# Mutating a minibinder against a phage tail protein

The target was a phage tail protein from Pseudomonadota.

Target sequence: MTRYHNIDLLLDNGFKQFKNTTVFSSGHVSLISPSVAKNNTGSYWFDVRKVNLNRLGEAPFILVRIVPDLFIFEPLASIDTLLAEEYMDNRPHSGDVWGIKMELDLVSMQAIVFNVKASNYELKLNIQSLVDIQAKLVTLG

Starting binder sequence: GIEDMNLDELFAYVSRLAEENDDDGYYDLADFYDRLVSNAGPEELPAIQREFARDLAELVEERAAQ

Here is the predicted structure of the unmutated complex.
Amino acid sequence: MTRYHNIDLLLDNGFKQFKNTTVFSSGHVSLISPSVAKNNTGSYWFDVRKVNLNRLGEAPFILVRIVPDLFIFEPLASIDTLLAEEYMDNRPHSGDVWGIKMELDLVSMQAIVFNVKASNYELKLNIQSLVDIQAKLVTLG
Amino acid sequence: GIEDMNLDELFAYVSRLAEENDDDGYYDLADFYDRLVSNAGPEELPAIQREFARDLAELVEERAAQ
């Protein structure tokens, strides 16, 4: 299984990882950075575990590396509609999670992002480059 | 070793590692392979089992190096 994550990128920019979770912080800034897998049908996806939401500070961010050079970086509030309790899954191994899928539109440089339990609710989020993300992390870290 | 585990043993082991270490990497691995197994025909399971064991062994080694 190949998954893309931001652990080294975040550690190199002054963030600290909470244990081995997807929760990272630097000073007053916190973010969740789930890893991304590609399924056999060409979609990308990541999971948000409910317990990690309790580990975030105020106004946290989400940072997702879809492929090595393409990212989503947003206030976590931007995806709140995908994290509604009715869209939560209880999985045998990880407990309460939200499964989030992404489809890339590289012409518009947008990701179409949706919860697997609510596929008729789609968000369009801007895809950002590594250079863009590095600049933002320098400011925040 | 991990290479000798069947699917049930692999799921039990990765889940224990995830919980003991509060480790999203192990949770992600378990969920990924649970989905593959759930969508697989019986003839696909041996290959999935080998891939799971390999990925789990790699993650265990990665964590030991931290």

All structures and outcomes described here are computed predictions, not measurements.

## F11I/D34T

With F11I/D34T, the binder was predicted to bind more tightly than the starting design. Binder F11, in helix 1, and D34, in helix 2, had both rested against target H93. The smaller I11 only grazed that histidine, while T34 hydrogen-bonded to it and lay against target P92.

Elsewhere, binder D22 gained a salt bridge to target R49, and binder D31 traded its salt bridge with target R91 for a hydrogen bond to the H93 backbone. A better fit to this target loop may explain the gain, though neither mutation was tested alone. The mutant became the parent, the design on which further mutations were made.

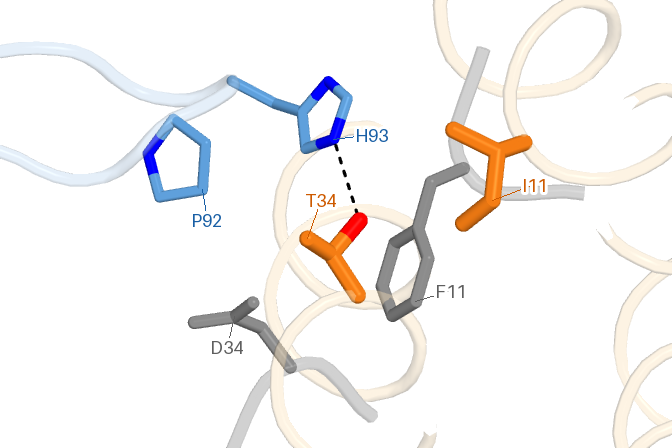
F11I/D34T, with old side chains in gray, new ones in orange, and target P92 and H93 in blue. Here and below, any dashes link polar atoms that lie close in one sampled model; the description keeps to bonds found in a majority of the models.

## G25D/Y27F

With G25D/Y27F, the modelled association with the target improved. Binder G25, in helix 2, had made no lasting contact, whereas D25 hydrogen-bonded to target S35. Binder F27 sat against target R49, H93 and S94 just as the tyrosine had, suggesting that the hydroxyl was dispensable.

The backbone pairing also rearranged, so that binder N21 bonded to target N20 and binder D22 to target T21. Both mutations were carried forward in the new parent.

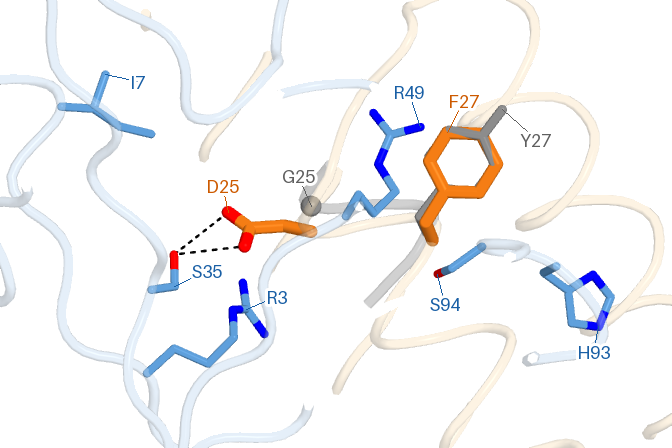
G25D/Y27F among target R3, S35, R49, H93 and S94.

## L29Y/D31Y

Following L29Y/D31Y, predicted affinity fell far below the parent's. Binder Y29 made fuller contact with target M1 than leucine had, and reached target R3. Binder Y31 lay against target W45 and R91, but gave up the aspartate's hydrogen bonds to target H93 and S94. The added aromatic contact probably could not make up for those polar bonds, and the parent was kept.

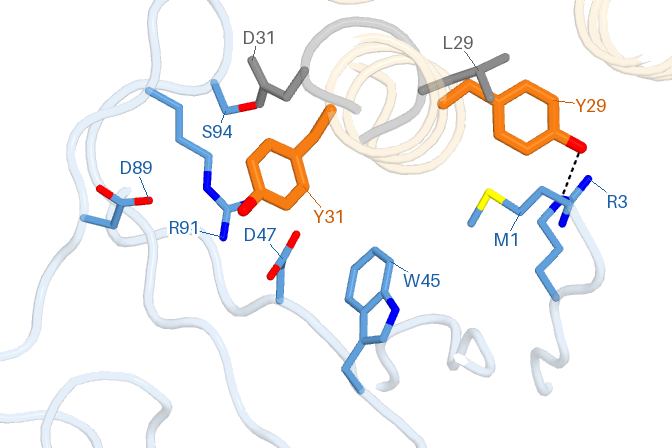
L29Y/D31Y beside target M1, R3, W45, R91 and S94.

## D24Y

D24Y brought a steep decline from the parent in computed affinity. Binder D24, at the start of helix 2, had formed a salt bridge with target R49 and hydrogen bonds to target N52 and the backbones of N20 and T22. With tyrosine there, the binder could not be placed reliably. A bulky, neutral ring is presumably a poor substitute for a small carboxylate among so many polar partners.

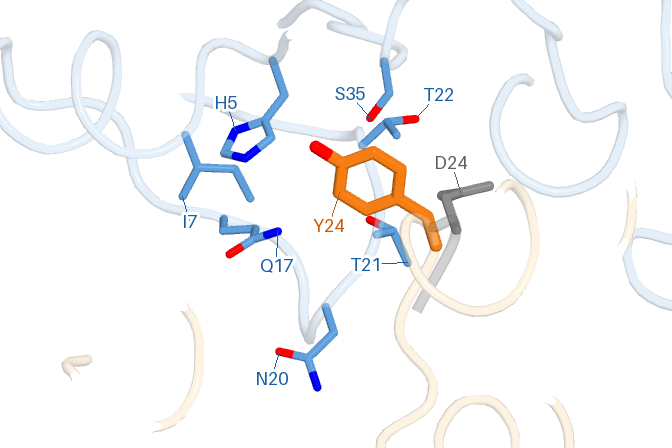
D24Y with target N20, T21, T22 and S35.

## F27W/D31N

For F27W/D31N, the predicted effect on binding was strongly unfavorable. Tryptophan enlarged the binder ring that had fitted against target R49, H93 and S94, while asparagine removed the charge from a residue bonded to that same H93–S94 stretch. No trustworthy arrangement of the complex emerged, so the new contacts were unknown and either mutation could have contributed.

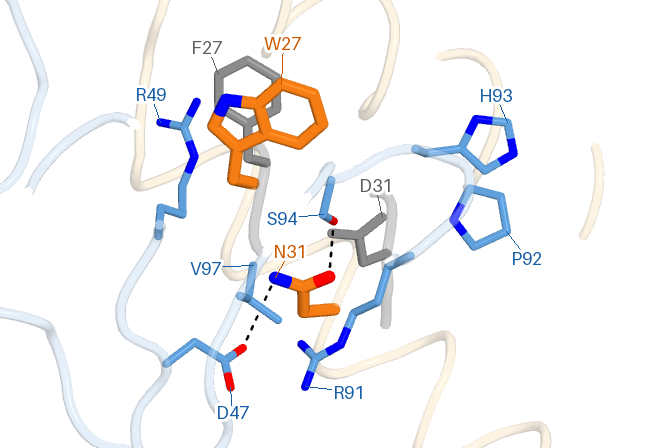
F27W/D31N with target D47, R49, R91, H93 and S94.

## D23S/L59N

The D23S/L59N mutant was expected to bind far worse than the parent. In the binder's loop, S23 kept only a trace of the aspartate's contact with target N20. In helix 3, N59 lost the leucine's contact with target R3, and nearby binder D55 let go of target M1. Separate parts of the interface loosened together, and their costs could not be told apart.

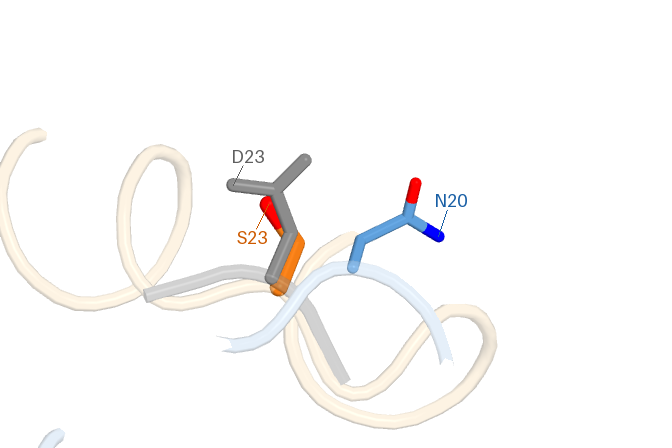
D23S next to target N20.

## D24F/D31T

With D24F/D31T, the binder was predicted to hold the target much less tightly, and its position was uncertain. Phenylalanine could not supply binder D24's salt bridge to target R49, and threonine removed the carboxylate with which binder D31 had engaged target H93 and S94. Disturbing both polar networks at once is a plausible cause.

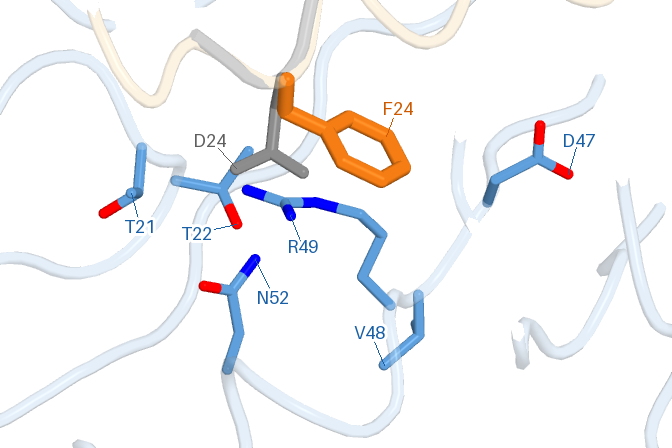
D24F laid onto the parent's pose, near target T21, T22, R49 and N52.

## L59V

With L59V, the modelled association held at about the parent's level. The shorter valine only brushed target R3, while binder S15 gained a hydrogen bond to target H93 and binder F32 met target W45. The leucine's full contact therefore seemed dispensable, or was offset by these gains. The parent retained L59.

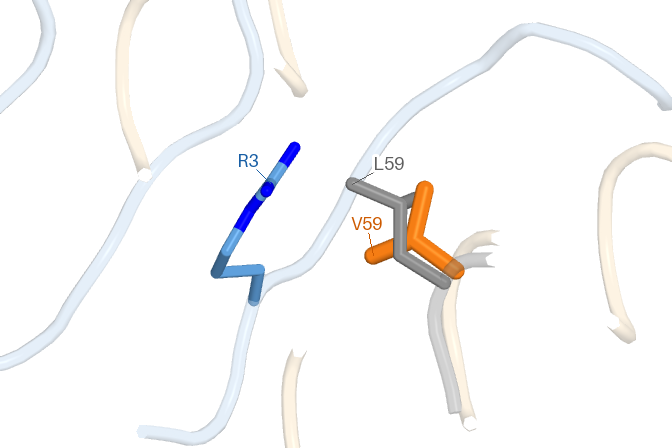
L59V next to target R3.

## T34I/D55N

Predicted affinity dropped sharply following T34I/D55N. Isoleucine is branched like threonine but has no hydroxyl, and binder position 34 lost its hydrogen bond to target H93. Binder N55 also failed to keep the aspartate's contact and backbone hydrogen bond with target M1. An acid may suit the target's amino terminus better than an amide does, although the paired mutation left that unproven.

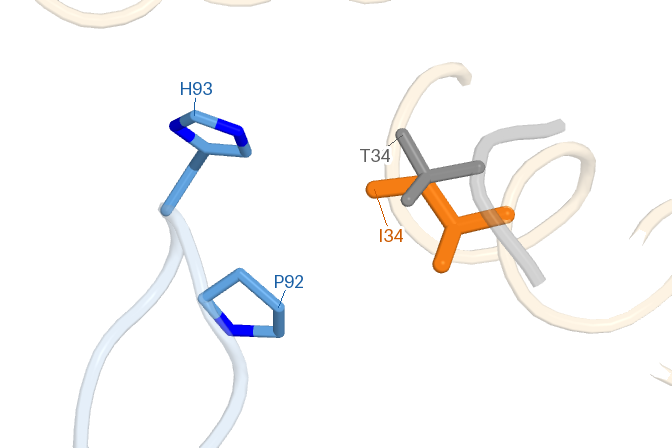
T34I beside target P92 and H93.

## D31N/Q66L

D31N/Q66L produced a large decline in computed affinity. Binder N31 hydrogen-bonded to target D47 and S94, but no longer to the backbone of target H93 and S94, and the binder shifted on the target. At the binder's last position, leucine lost the glutamine's faint contact with target I7. The larger contact change was at position 31, making it the likelier cause.

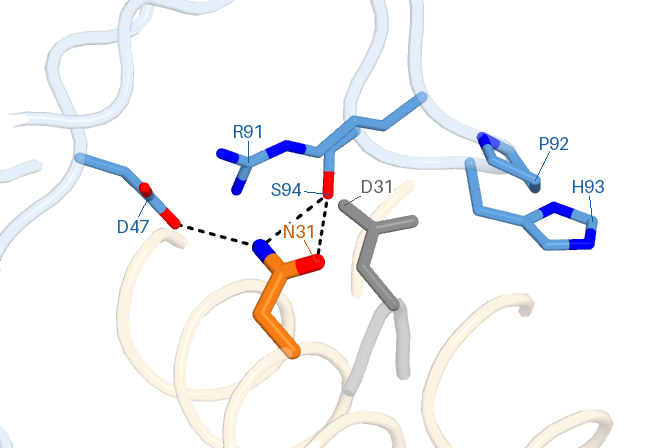
D31N among target D47, R91, H93 and S94.

## D23E/D24Y

The binding prediction for D23E/D24Y was highly unfavorable. Glutamate preserved the charge at binder position 23, beside target N20, but tyrosine again removed the carboxylate serving target R49 and N52. As with D24Y alone, the complex could not be modelled with confidence. A longer acid next door evidently offered no rescue.

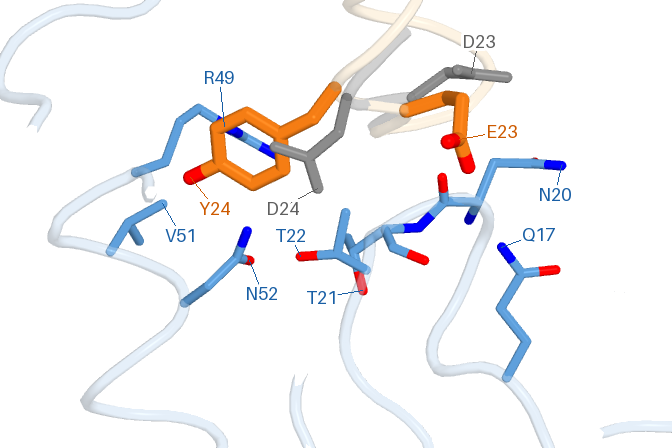
D23E/D24Y laid onto the parent's pose, near target N20, T22, R49 and N52.

## D23R/E62A

The D23R/E62A mutant was predicted to bind much worse. Arginine reversed the charge of the binder residue touching target N20, and alanine removed the side chain with which binder E62 had hydrogen-bonded to target H5. No dependable placement was found. One possibility is that a less acidic binder poorly matches a site lined by target R3, K19, R49 and R55.

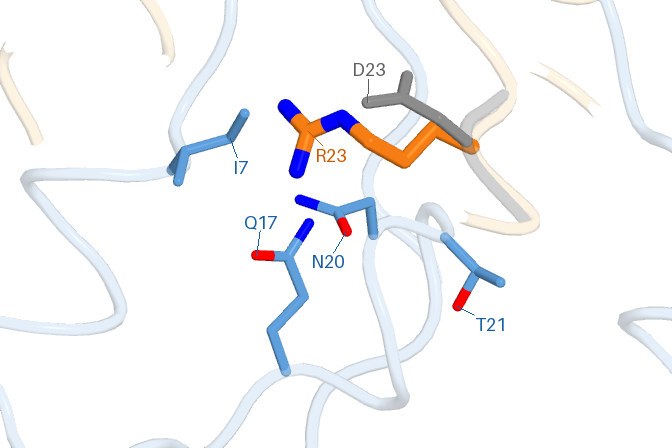
D23R laid onto the parent's pose, near target I7, Q17, N20 and T21.

## F27Y/D31Q

With F27Y/D31Q, binding was expected to be far weaker than the parent's. The binder shifted, and its restored Y27 touched target R49 and S94 but not H93. Binder Q31 kept a hydrogen bond to target S94 while losing those to the loop's backbone. Since tyrosine had reached H93 in the starting design, glutamine was the stronger suspect.

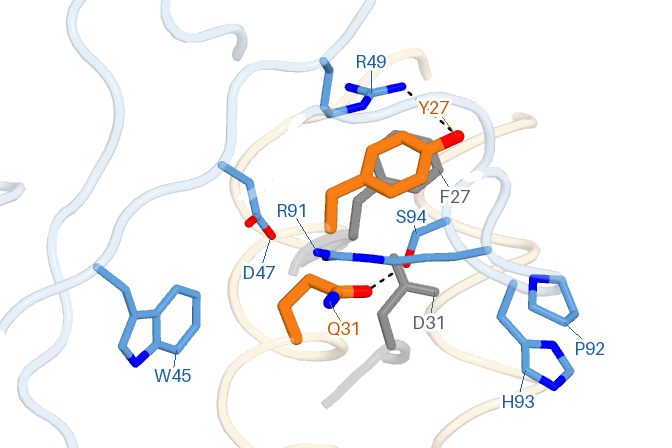
F27Y/D31Q among target R49, R91, H93 and S94.

## D31N

With D31N alone, the modelled association deteriorated severely. Binder N31 again bonded to target D47 and S94 and released the backbone of H93 and S94. The binder moved, and its D22 lost a salt bridge to target K19.

Asparagine is nearly the size of aspartate, but it is neutral and replaces an acceptor oxygen with a donor group. This target loop therefore seems to need a carboxylate, which fits the mutants carrying tyrosine, threonine or glutamine here. D31N was also enough to account for the earlier losses with F27W and Q66L, leaving their own effects unresolved.

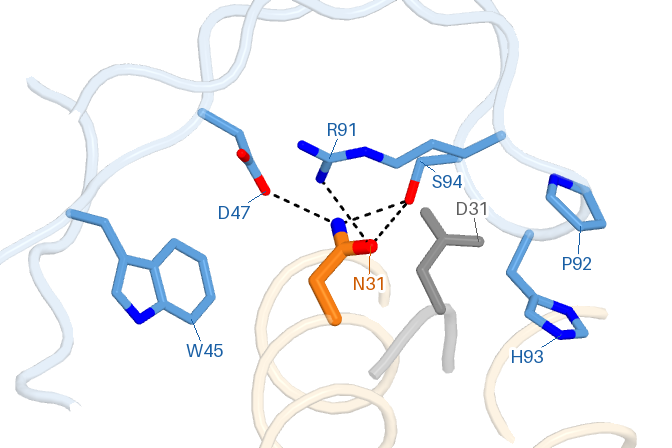
D31N with target W45, D47, R91, H93 and S94.

## D23R/D55I

Following D23R/D55I, predicted affinity decreased greatly relative to the parent. Binder D23 had rested on target N20, and binder D55 had hydrogen-bonded to the backbone of target M1, which an isoleucine side chain cannot do. The mutant's placement was too uncertain to read new contacts, but lost negative charge may again have mattered.

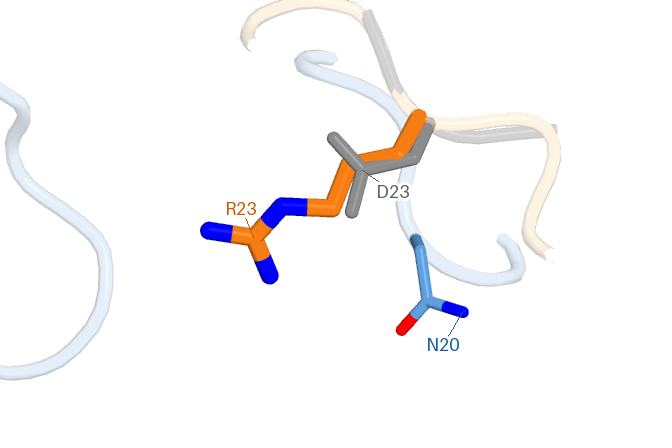
D23R next to target N20.

## I11Q/D24H

I11Q/D24H led to a major decline in computed affinity, with no reliable binding geometry. Binder I11 had hardly reached target H93, whereas binder D24 had been closely engaged with target T22, R49 and N52. Histidine probably shared the difficulty of the other rings at position 24, having more bulk and no negative charge. A polar glutamine in helix 1 may have added its own cost.

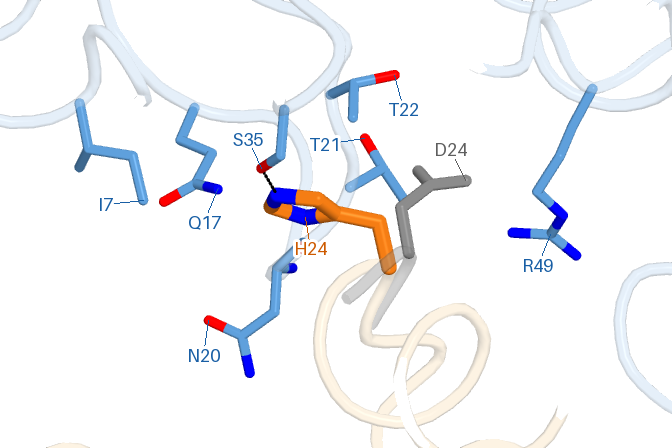
D24H with target N20, T21, T22 and R49.

## R63A

For R63A, the predicted binding verdict was strongly unfavorable. Binder R63, in helix 3, had only skimmed target I7 and N20, and alanine made no persistent contact. Binder D55 also lost its close packing against target M1. These small contact changes did not explain so large an effect, and the parent kept its arginine.

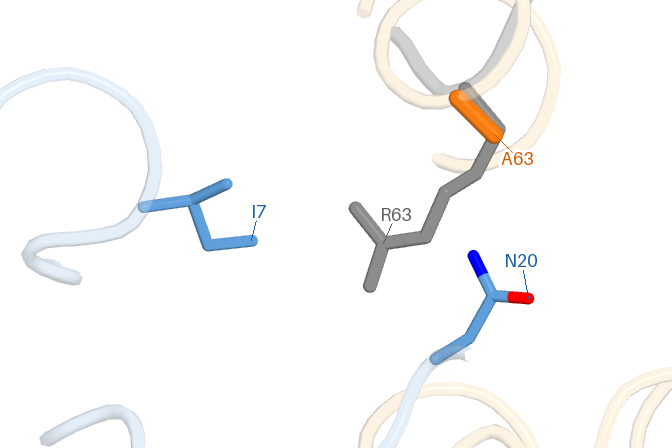
R63A beside target I7 and N20.

## D23N/D25H

The D23N/D25H mutant was expected to bind far more weakly. It replaced the binder acids that had touched target N20 and hydrogen-bonded to target S35, and no convincing complex resulted. This was consistent with a preference for negative charge around the start of helix 2, though the bulk of histidine could also have interfered.

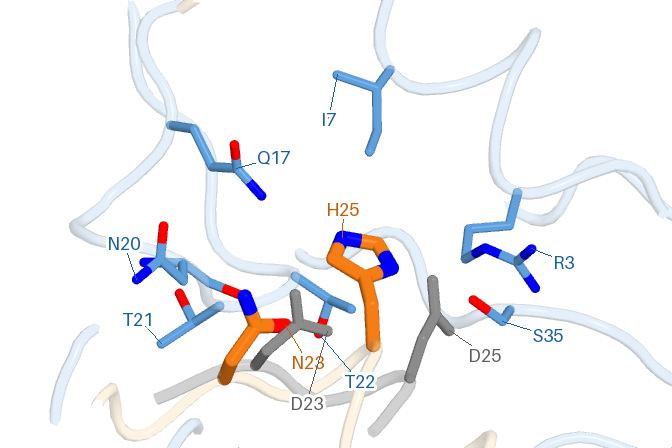
D23N/D25H with target R3, N20, T22 and S35.

## D28G

With D28G, the binder was predicted to bind more tightly than the parent. In the starting design, binder D28 had formed a salt bridge with target R3 and a hydrogen bond to target S35. In the parent it made neither, and simply sat near the like charge of target D47.

Glycine only grazed target S94, and binder D23 gained a hydrogen bond to target N20. Relief of charge repulsion is the likely explanation, apparently outweighing the usual cost of glycine in a helix. D28G was kept.

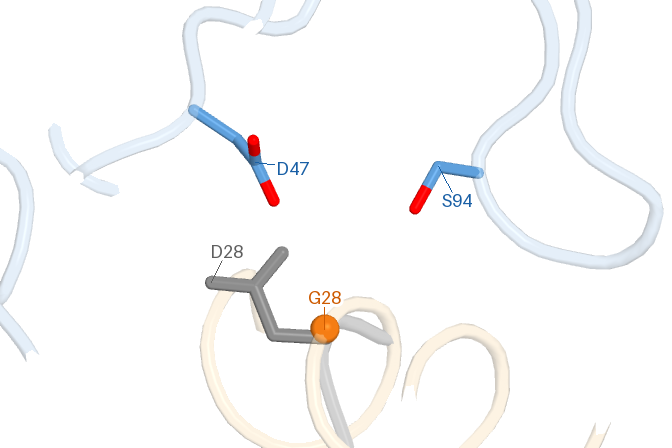
D28G beside target D47 and S94.

## The final design

The best design combined F11I/G25D/Y27F/D28G/D34T. It was predicted to bind far better than the starting design, and its interface was modelled with confidence.

Final binder sequence: GIEDMNLDELIAYVSRLAEENDDDDYFGLADFYTRLVSNAGPEELPAIQREFARDLAELVEERAAQ

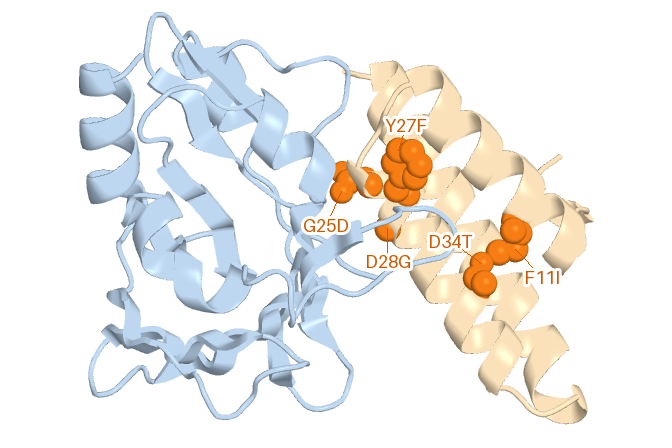
The final complex, with the target in pale blue, the binder in pale orange, and side chains that differ from the start as orange spheres.

## What this target wants from a binder

Above all, the predictions favored aspartates at binder positions 24 and 31. D24 tied together target N20, T22, R49 and N52, while D31 held the loop at target H93 and S94. Single mutations supported both, and even the near match of asparagine was costly at position 31.

Around these anchors, the favored binder was acidic. Its D22 formed salt bridges with target K19, R49 and R55, its D23 bonded to target N20, and its D25 and E62 both paired with target R3. Binder D55 held target M1, and the backbones of binder N21 and D22 paired with target N20 and T21. Near target H93, the favored design carried a phenyl ring at position 27 and a small hydroxyl side chain at 34. These preferences were less certain, because they rested on paired mutations or on contacts alone.

Negative charge was not favored everywhere: at binder position 28, near target D47, glycine did better than aspartate. Position 59 tolerated valine, while R63 was worth keeping despite its slight contacts. The predictions argued against rings at 24, neutral replacements at 31 and an unpartnered acid at 28, and more tentatively against removing the acids at 23, 25, 55 and 62.